# Mutating a minibinder against a Burkholderia BON domain-containing protein

Target sequence: MKSDATLGRDVEQELSRDPAGAAIAIEAADGVVTLTGTVDSMAERRAACGAAWSVKGVREVVDRLTVS

Starting minibinder: MSLLEEMKEINKELKKVKKILYKVLGEKPREYEGGVSGLKADIYAVETSINDIENNEKYIIDEKDLENAKRVLKKAKEVLKKLEQ

Modelled complex:
């Protein structure tokens, strides 16, 4: 079972594969990953949340992103 | 068919549907590694793509493609539920 710190780091690494990932703050607690920040498009929002879902150990993704 | 084989088959179907939906949206699909986490990511991608397409009149999609995407999504969710038991 991953710690929250390890889960957050793994999600951060996965998001870093996309250019928009640098602008997204990640919080992980008990398998719940919350994404906060601003992205440029719905495509980037979907890619970021999808990337978070793809990380092993993620139980839930809370999308607090805004599209500007 | 074993549950693992069901997951592999539905992953293939879901990726085909995802490509069709992303072409309609004008977005580039991202490939995820297989397994349960990849299935979760693709379910999210397909479900939100369907919602976006249905909620904006600018998108044009063949009705049969949309119905197929919904059917595959429903099956994918059922397989995921079995995997998480």
């Amino acid at each position: 079972m991953k710690s929250d710190a390890t889960l957050g780091r793994d999600v951060e690494q996965e998001l870093s594969r996309d250019p928009a990932g640098a602008a997204i703050a990640i919080e992980a607690a008990d398998g719940v990953v919350t994404l906060t920040g601003t992205v440029d498009s719905m495509a980037e929002r979907r890619a970021a949340c999808g990337a978070a879902w793809s990380v092993k150990g993620v139980r839930e993704v809370v999308d607090r992103l805004t599209v500007s | 068919m074993s549950l693992l084989e069901e997951m592999k088959e539905i992953n293939k179907e879901l990726k085909k549907v995802k490509k069709i939906l992303y072409k309609v949206l004008g977005e580039k699909p991202r490939e995820y590694e297989g397994g349960v986490s990849g299935l979760k990511a693709d379910i999210y991608a397909v479900e939100t793509s369907i919602n976006d397409i249905e909620n904006n009149e600018k998108y044009i999609i063949d009705e049969k493609d949309l119905e197929n995407a919904k059917r595959v999504l429903k099956k994918a969710k059922e397989v995921l539920k079995k995997l998480e038991q």

All structures and outcomes here come from computation, and none has been measured in an experiment.

## R30E and S49T

The first variant combines R30E, in a binder loop, with S49T, in the binder's second helix, and the modelled interaction gets weaker. R30 forms salt bridges with the target's acidic E14 and D18, despite lying near the positive R17. Glutamate cannot pair with those acids and rests against the target's A47 instead.

Position 49 only grazes the target's R46 as either serine or threonine, but the binder's Y22 and T48 lose their contacts with that arginine. Either mutation could be responsible for the decline.

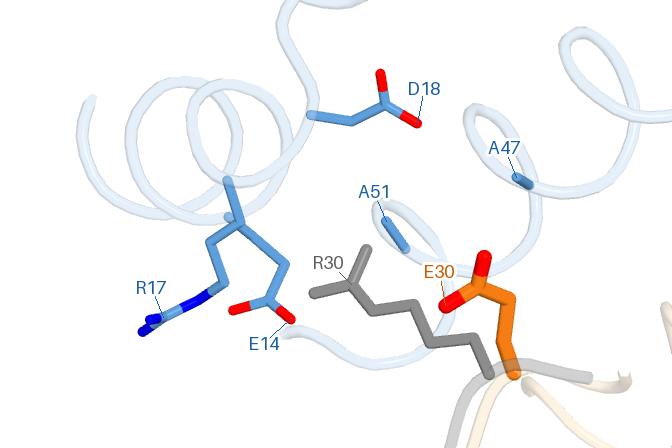
R30E near the target's E14, R17, D18 and A47, with the old side chain in gray, the new one in orange and target residues in blue. Only one of the repeated predictions is pictured each time, with dashes for its possible hydrogen bonds; the text follows the consensus of the predictions, so the two can differ.

## S49T

With S49T alone, the design is predicted to bind more weakly. Again Y22 leaves the target's R46 and T48 loses its hydrogen bond to it, while R30 gives up its salt bridge to the target's D18. Threonine branches close to the backbone, and its extra methyl group may unsettle the residues around R46. The starting design remains the template.

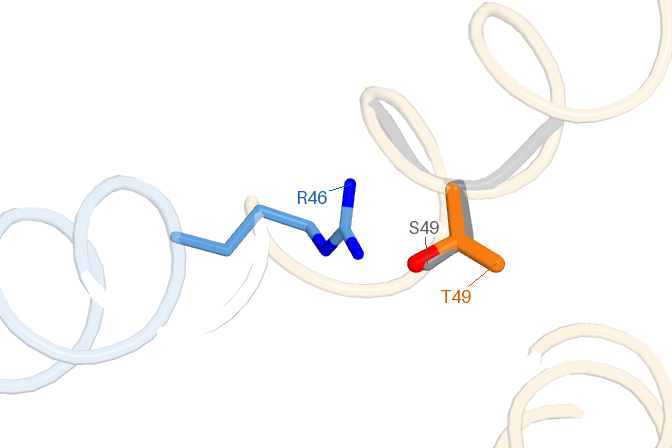
S49T beside the target's R46.

## R30D and S49D

Putting aspartate at both positions, R30D and S49D, makes the binder much less likely to bind, by the model. No reliable bound arrangement emerges, so there are no new contacts to inspect. D30 would bring a negative charge toward the target's E14 and D18, and aspartate is generally a poor helix former at a site like 49, but their effects cannot be separated here.

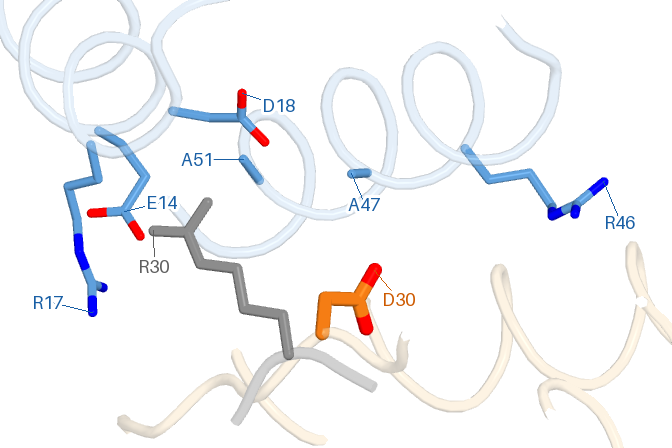
R30D with the target's E14, R17, D18 and R46.

## S37N

For S37N, in the second helix, the predicted effect is positive. Serine simply sits against the target's S54. Asparagine keeps that contact, extends to V55 and K56, and hydrogen bonds to the backbone of the target's W53, V55 and V58.

Here a target helix ends and turns into a loop, a shape that often leaves backbone groups in need of partners. Asparagine's amide can both donate and accept hydrogen bonds, which probably explains the fit. This variant becomes the template.

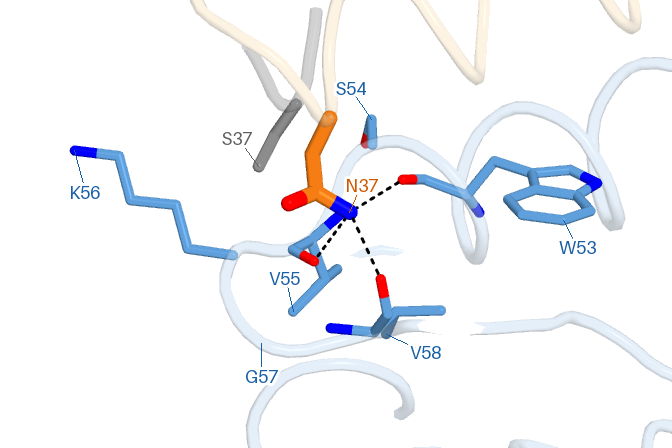
S37N beside the target stretch from W53 to V58.

## A41L

One helical turn along, A41L makes the modelled interaction much weaker. Alanine nestles against the target's W53 and S54, whereas leucine reaches only W53. N37 also loses its contact with S54 and its hydrogen bond to the W53 backbone.

Leucine's branched shape seems to change how the helix sits. Contacts gained elsewhere, including a hydrogen bond from the binder's Y44 to the target's D63, do not make up the loss.

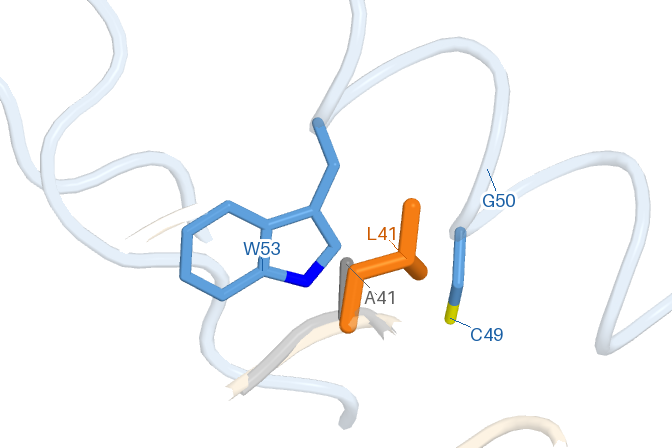
A41L near the target's C49, G50 and W53, with the old binder laid onto the new pose.

## K40E

The charge reversal K40E, also in the second helix, has a negative predicted effect. Both lysine and glutamate lie against the target's W53, so the contacts do not explain the difference. Lysine's long chain and positive tip may simply be better company for an electron-rich tryptophan ring.

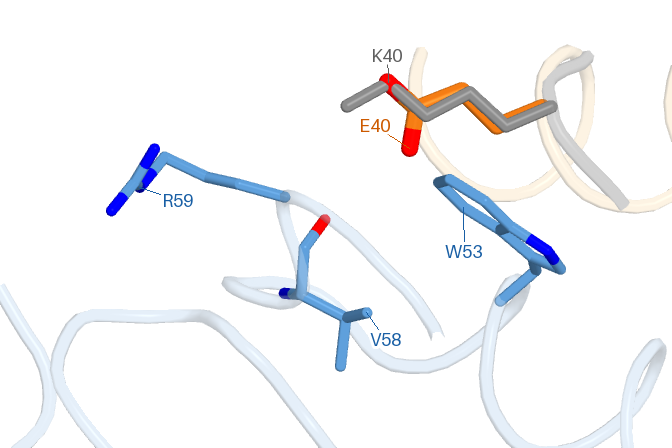
K40E with the target's W53, V58 and R59.

## R30D and A41Y

Pairing R30D with A41Y leaves predicted binding about the same. R30's salt bridges to the target's E14 and D18 disappear, as does its hydrogen bond to the E14 backbone, and aspartate finds no lasting partner. Y41 lies against the target's G50 and W53. Elsewhere, K40 gains a salt bridge to the target's E60 and Y44 bonds to its D63, while N37 lets go of S54 and V55.

Gains may be offsetting losses. At least in this pairing, position 41 can hold a large ring and R30 is dispensable. The template stays unchanged.

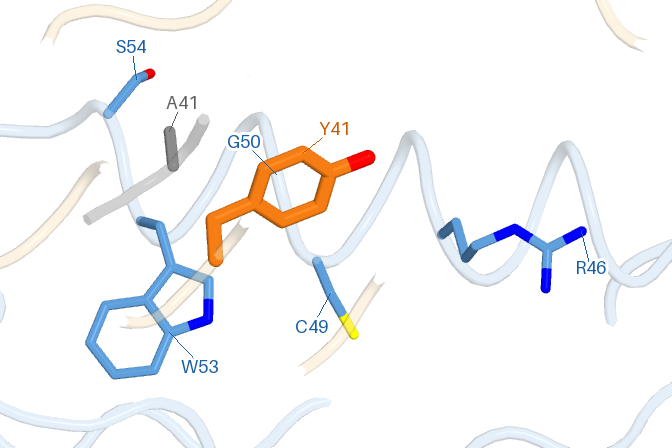
A41Y with the target's R46, C49, G50, W53 and S54.

## K40V and D52E

A variant carrying K40V and D52E is predicted to bind far more weakly. Valine still touches the target's W53. At position 52, farther along the second helix, glutamate keeps aspartate's salt bridge to the target's R46 and adds a contact with M42.

However, T48 loses its hydrogen bond to R46, and N37 loses touch with the target's K56. The longer acid might displace the arginine, or valine might suit the helix poorly; the pair does not tell us which.

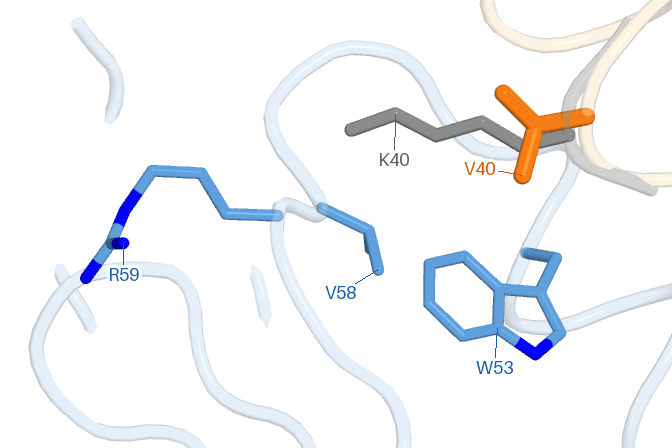
K40V with the target's W53, V58 and R59.

## E27A

Trimming a loop residue with E27A has a strongly negative predicted effect. Glutamate rests against the target's A43 and forms a salt bridge with R46, while alanine hardly reaches either. Y22 also loses R46, and T48 trades its hydrogen bond for simple contact. This suggests that E27 both balances the arginine's charge and holds it where other binder residues can meet it.

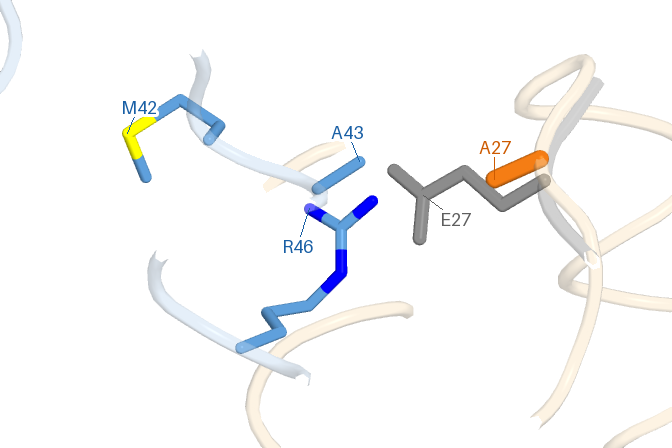
E27A with the target's M42, A43 and R46.

## S49N

After S49N, the model rates the design much less likely to bind. Asparagine makes a hydrogen bond to the target's R46, which serine only brushes. Yet Y22's contact and T48's hydrogen bond with R46 both vanish, just as they do with S49T. A side chain larger than serine appears to disturb this cluster, even when it makes a bond of its own.

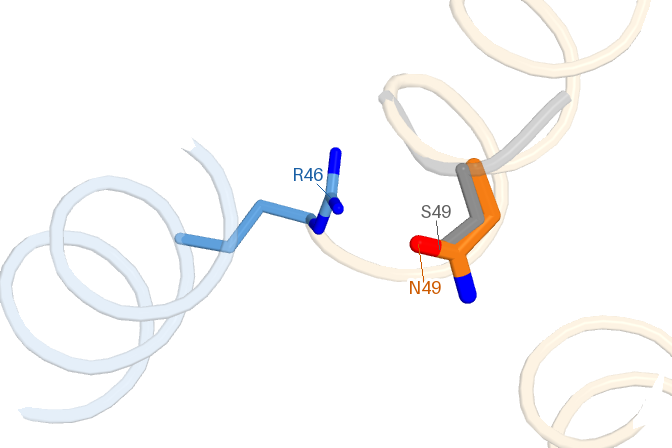
S49N beside the target's R46.

## R30D and D52G

Combining R30D with D52G weakens the modelled interaction sharply, and the binder can no longer be placed with confidence. The pair removes the side chains that bridge to the target's E14 and D18 on one side and to R46 on the other. Glycine also tends to destabilize helices. Since R30D is tolerated alongside A41Y, D52G is a reasonable suspect, though it is not tested alone.

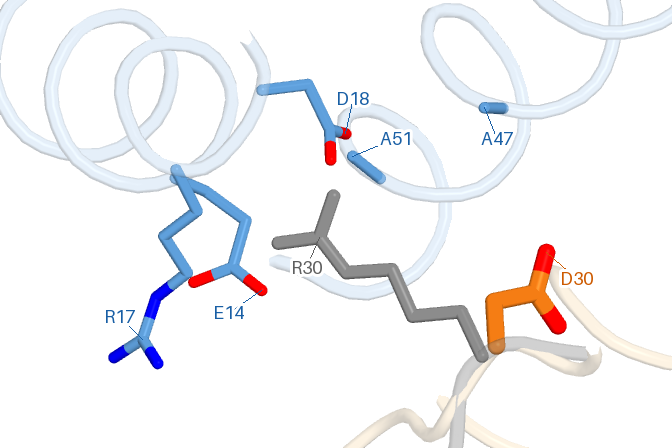
R30D near the target's E14, R17 and D18, with the variant laid onto the earlier design's pose.

## T48Y

Predicted binding becomes much weaker with T48Y, in the second helix. Threonine's hydroxyl hydrogen bonds to the target's R46. Tyrosine lies against the arginine without that bond, and the binder's Y22 loses its own contact there. Tyrosine has a hydroxyl too, but it sits at the far end of a bulky ring, probably too far out to do the same job.

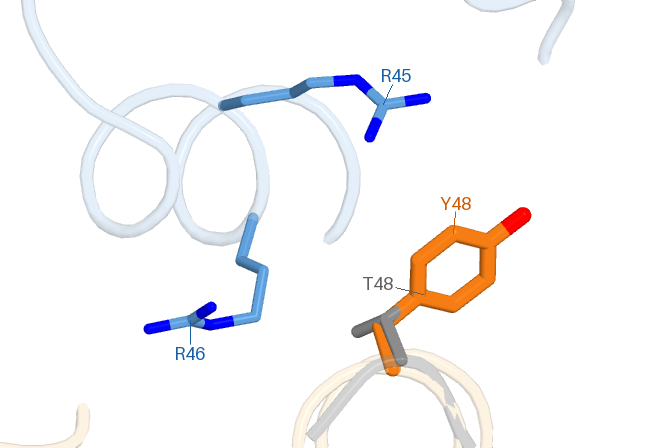
T48Y with the target's R45 and R46.

## Y22V and E27Y

Y22V, in the first helix, together with E27Y makes binding far less likely, by the model. Valine does not maintain tyrosine's contact with the target's R46. Y27 touches R46 but gives up the salt bridge and the contact with A43. R30 picks up the target's G50, A51 and S54, while N37 loses its bond to the V55 backbone.

Losing the charge at 27 is a plausible cause, given E27A, although Y22V may contribute.

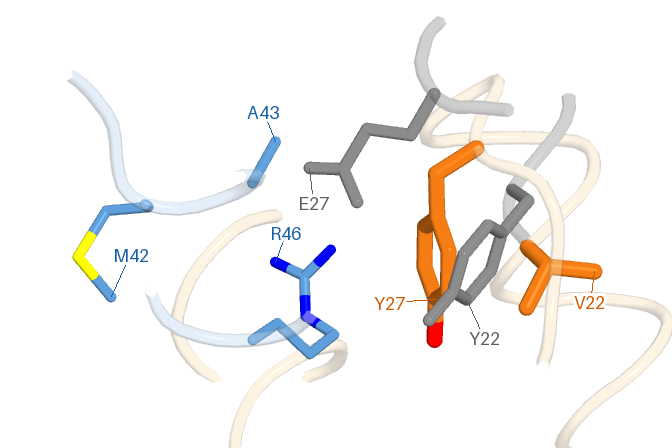
E27Y and Y22V with the target's M42, A43 and R46.

## Y22L and A45D

With Y22L and A45D, the design is predicted to bind more tightly. Leucine only skims the target's R46, where tyrosine lay against it. In the second helix the reverse happens: A45 scarcely reaches R46, and aspartate makes firm contact. S49 now hydrogen bonds to R46 as well, and D52 gains a contact with the target's M42.

Another acid near the arginine makes electrostatic sense, although D45 shows no salt bridge. Neither mutation is tested alone, so the credit belongs to the pair. Both join S37N in the template.

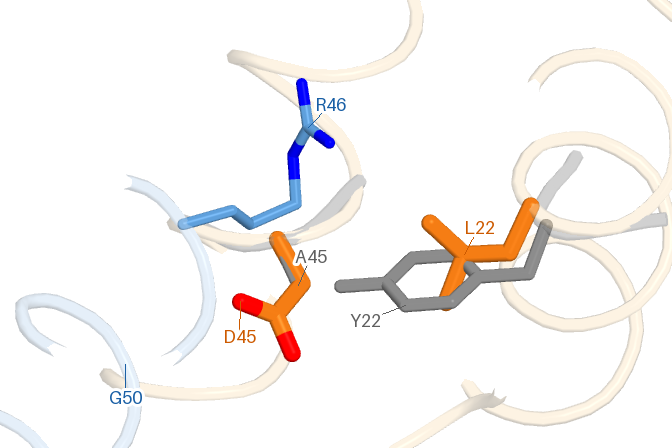
A45D and Y22L with the target's R46 and G50.

## E27D

Shortening the loop's acid with E27D weakens the modelled interaction. Aspartate keeps both the contact with the target's A43 and the salt bridge to R46, and the only visible loss is between the binder's D52 and the target's M42. The contacts explain little, but glutamate's extra reach may allow better geometry.

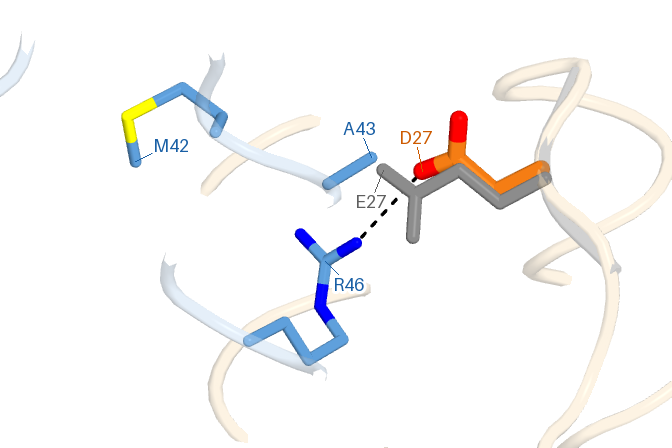
E27D with the target's M42, A43 and R46.

## Y32W and D52N

The predicted effect of Y32W with D52N is strongly negative. In the binder's loop, Y32 covers the target's G50 and S54, while tryptophan keeps only G50. N52 still touches the target's M42, but its neutral amide offers R46 a hydrogen bond in place of a salt bridge.

R30 also loses the target's D18, and N37 loses K56. A poorer ring fit and the missing charge could both matter.

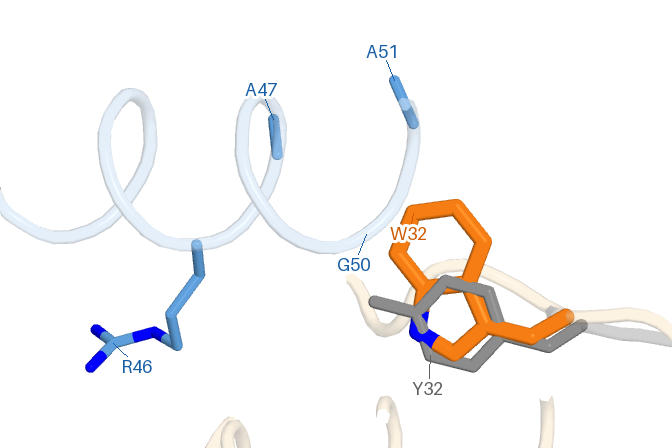
Y32W near the target's R46, A47, G50 and A51, with the old binder laid onto the new pose.

## E27M and D52E

Introducing E27M and D52E leaves the design much less likely to bind, by the model, which finds no convincing placement for it. Both original residues form salt bridges with the target's R46. Methionine has roughly glutamate's reach without its charge, and E52 lengthens the other partner. The result fits the earlier changes at 27, without isolating either mutation.

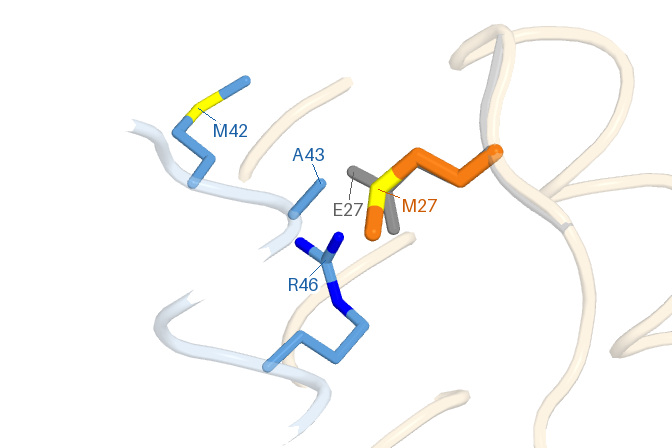
E27M near the target's M42, A43 and R46, with the variant laid onto the earlier design's pose.

## K40M and S49P

When K40M accompanies S49P, the modelled interaction gets far weaker and the binder's position becomes uncertain. In the template, K40 lies against the target's W53 and S49 hydrogen bonds to R46. Proline removes that hydroxyl and tends to kink a helix, making it the likelier cause, though methionine's share is unknown.

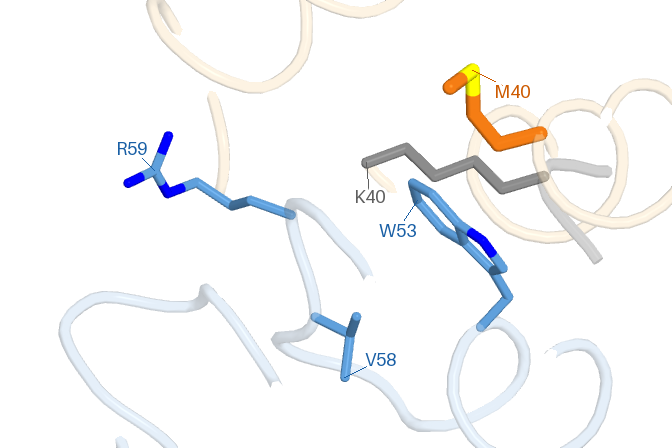
K40M with the target's W53, V58 and R59.

## The resulting design

The best design carries Y22L, S37N and A45D. It is predicted to bind much more tightly than the starting minibinder, and its interface is modelled with confidence.

Final sequence: MSLLEEMKEINKELKKVKKILLKVLGEKPREYEGGVNGLKADIYDVETSINDIENNEKYIIDEKDLENAKRVLKKAKEVLKKLEQ

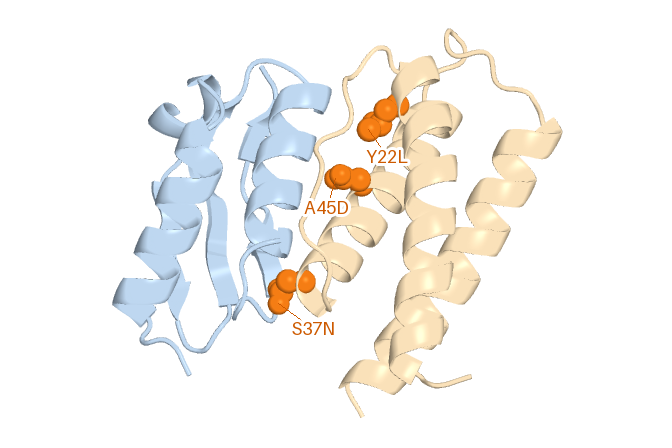
The whole final complex, with the target in pale blue, the binder in pale orange and side chains that differ from the start as orange spheres.

## What this target wants from a binder

The predictions favor surrounding the target's R46 with acids and small hydroxyl side chains. On the binder, that means glutamate at 27 and aspartate at 52 for salt bridges, threonine at 48 and serine at 49 for hydrogen bonds, and aspartate at 45, whose support comes paired with leucine at 22.

Around the target's W53 and S54, the model favors asparagine at binder position 37 to engage the backbone, with lysine at 40 and alanine at 41 against the tryptophan. Y44, never mutated here, spans the target's R46, C49, G50 and W53, while Y32 covers G50 and S54. The binder's R30 complements the target's E14 and D18, although one variant does about as well without it.

The predictions argue against removing or shortening the acid at binder position 27, adding bulk at 48 or 49, reversing the charge at 40, or placing leucine at 41. Changes at 52 also fare badly, though always in pairs. Above all, they discourage gaining a new contact at the expense of those already holding the target's R46.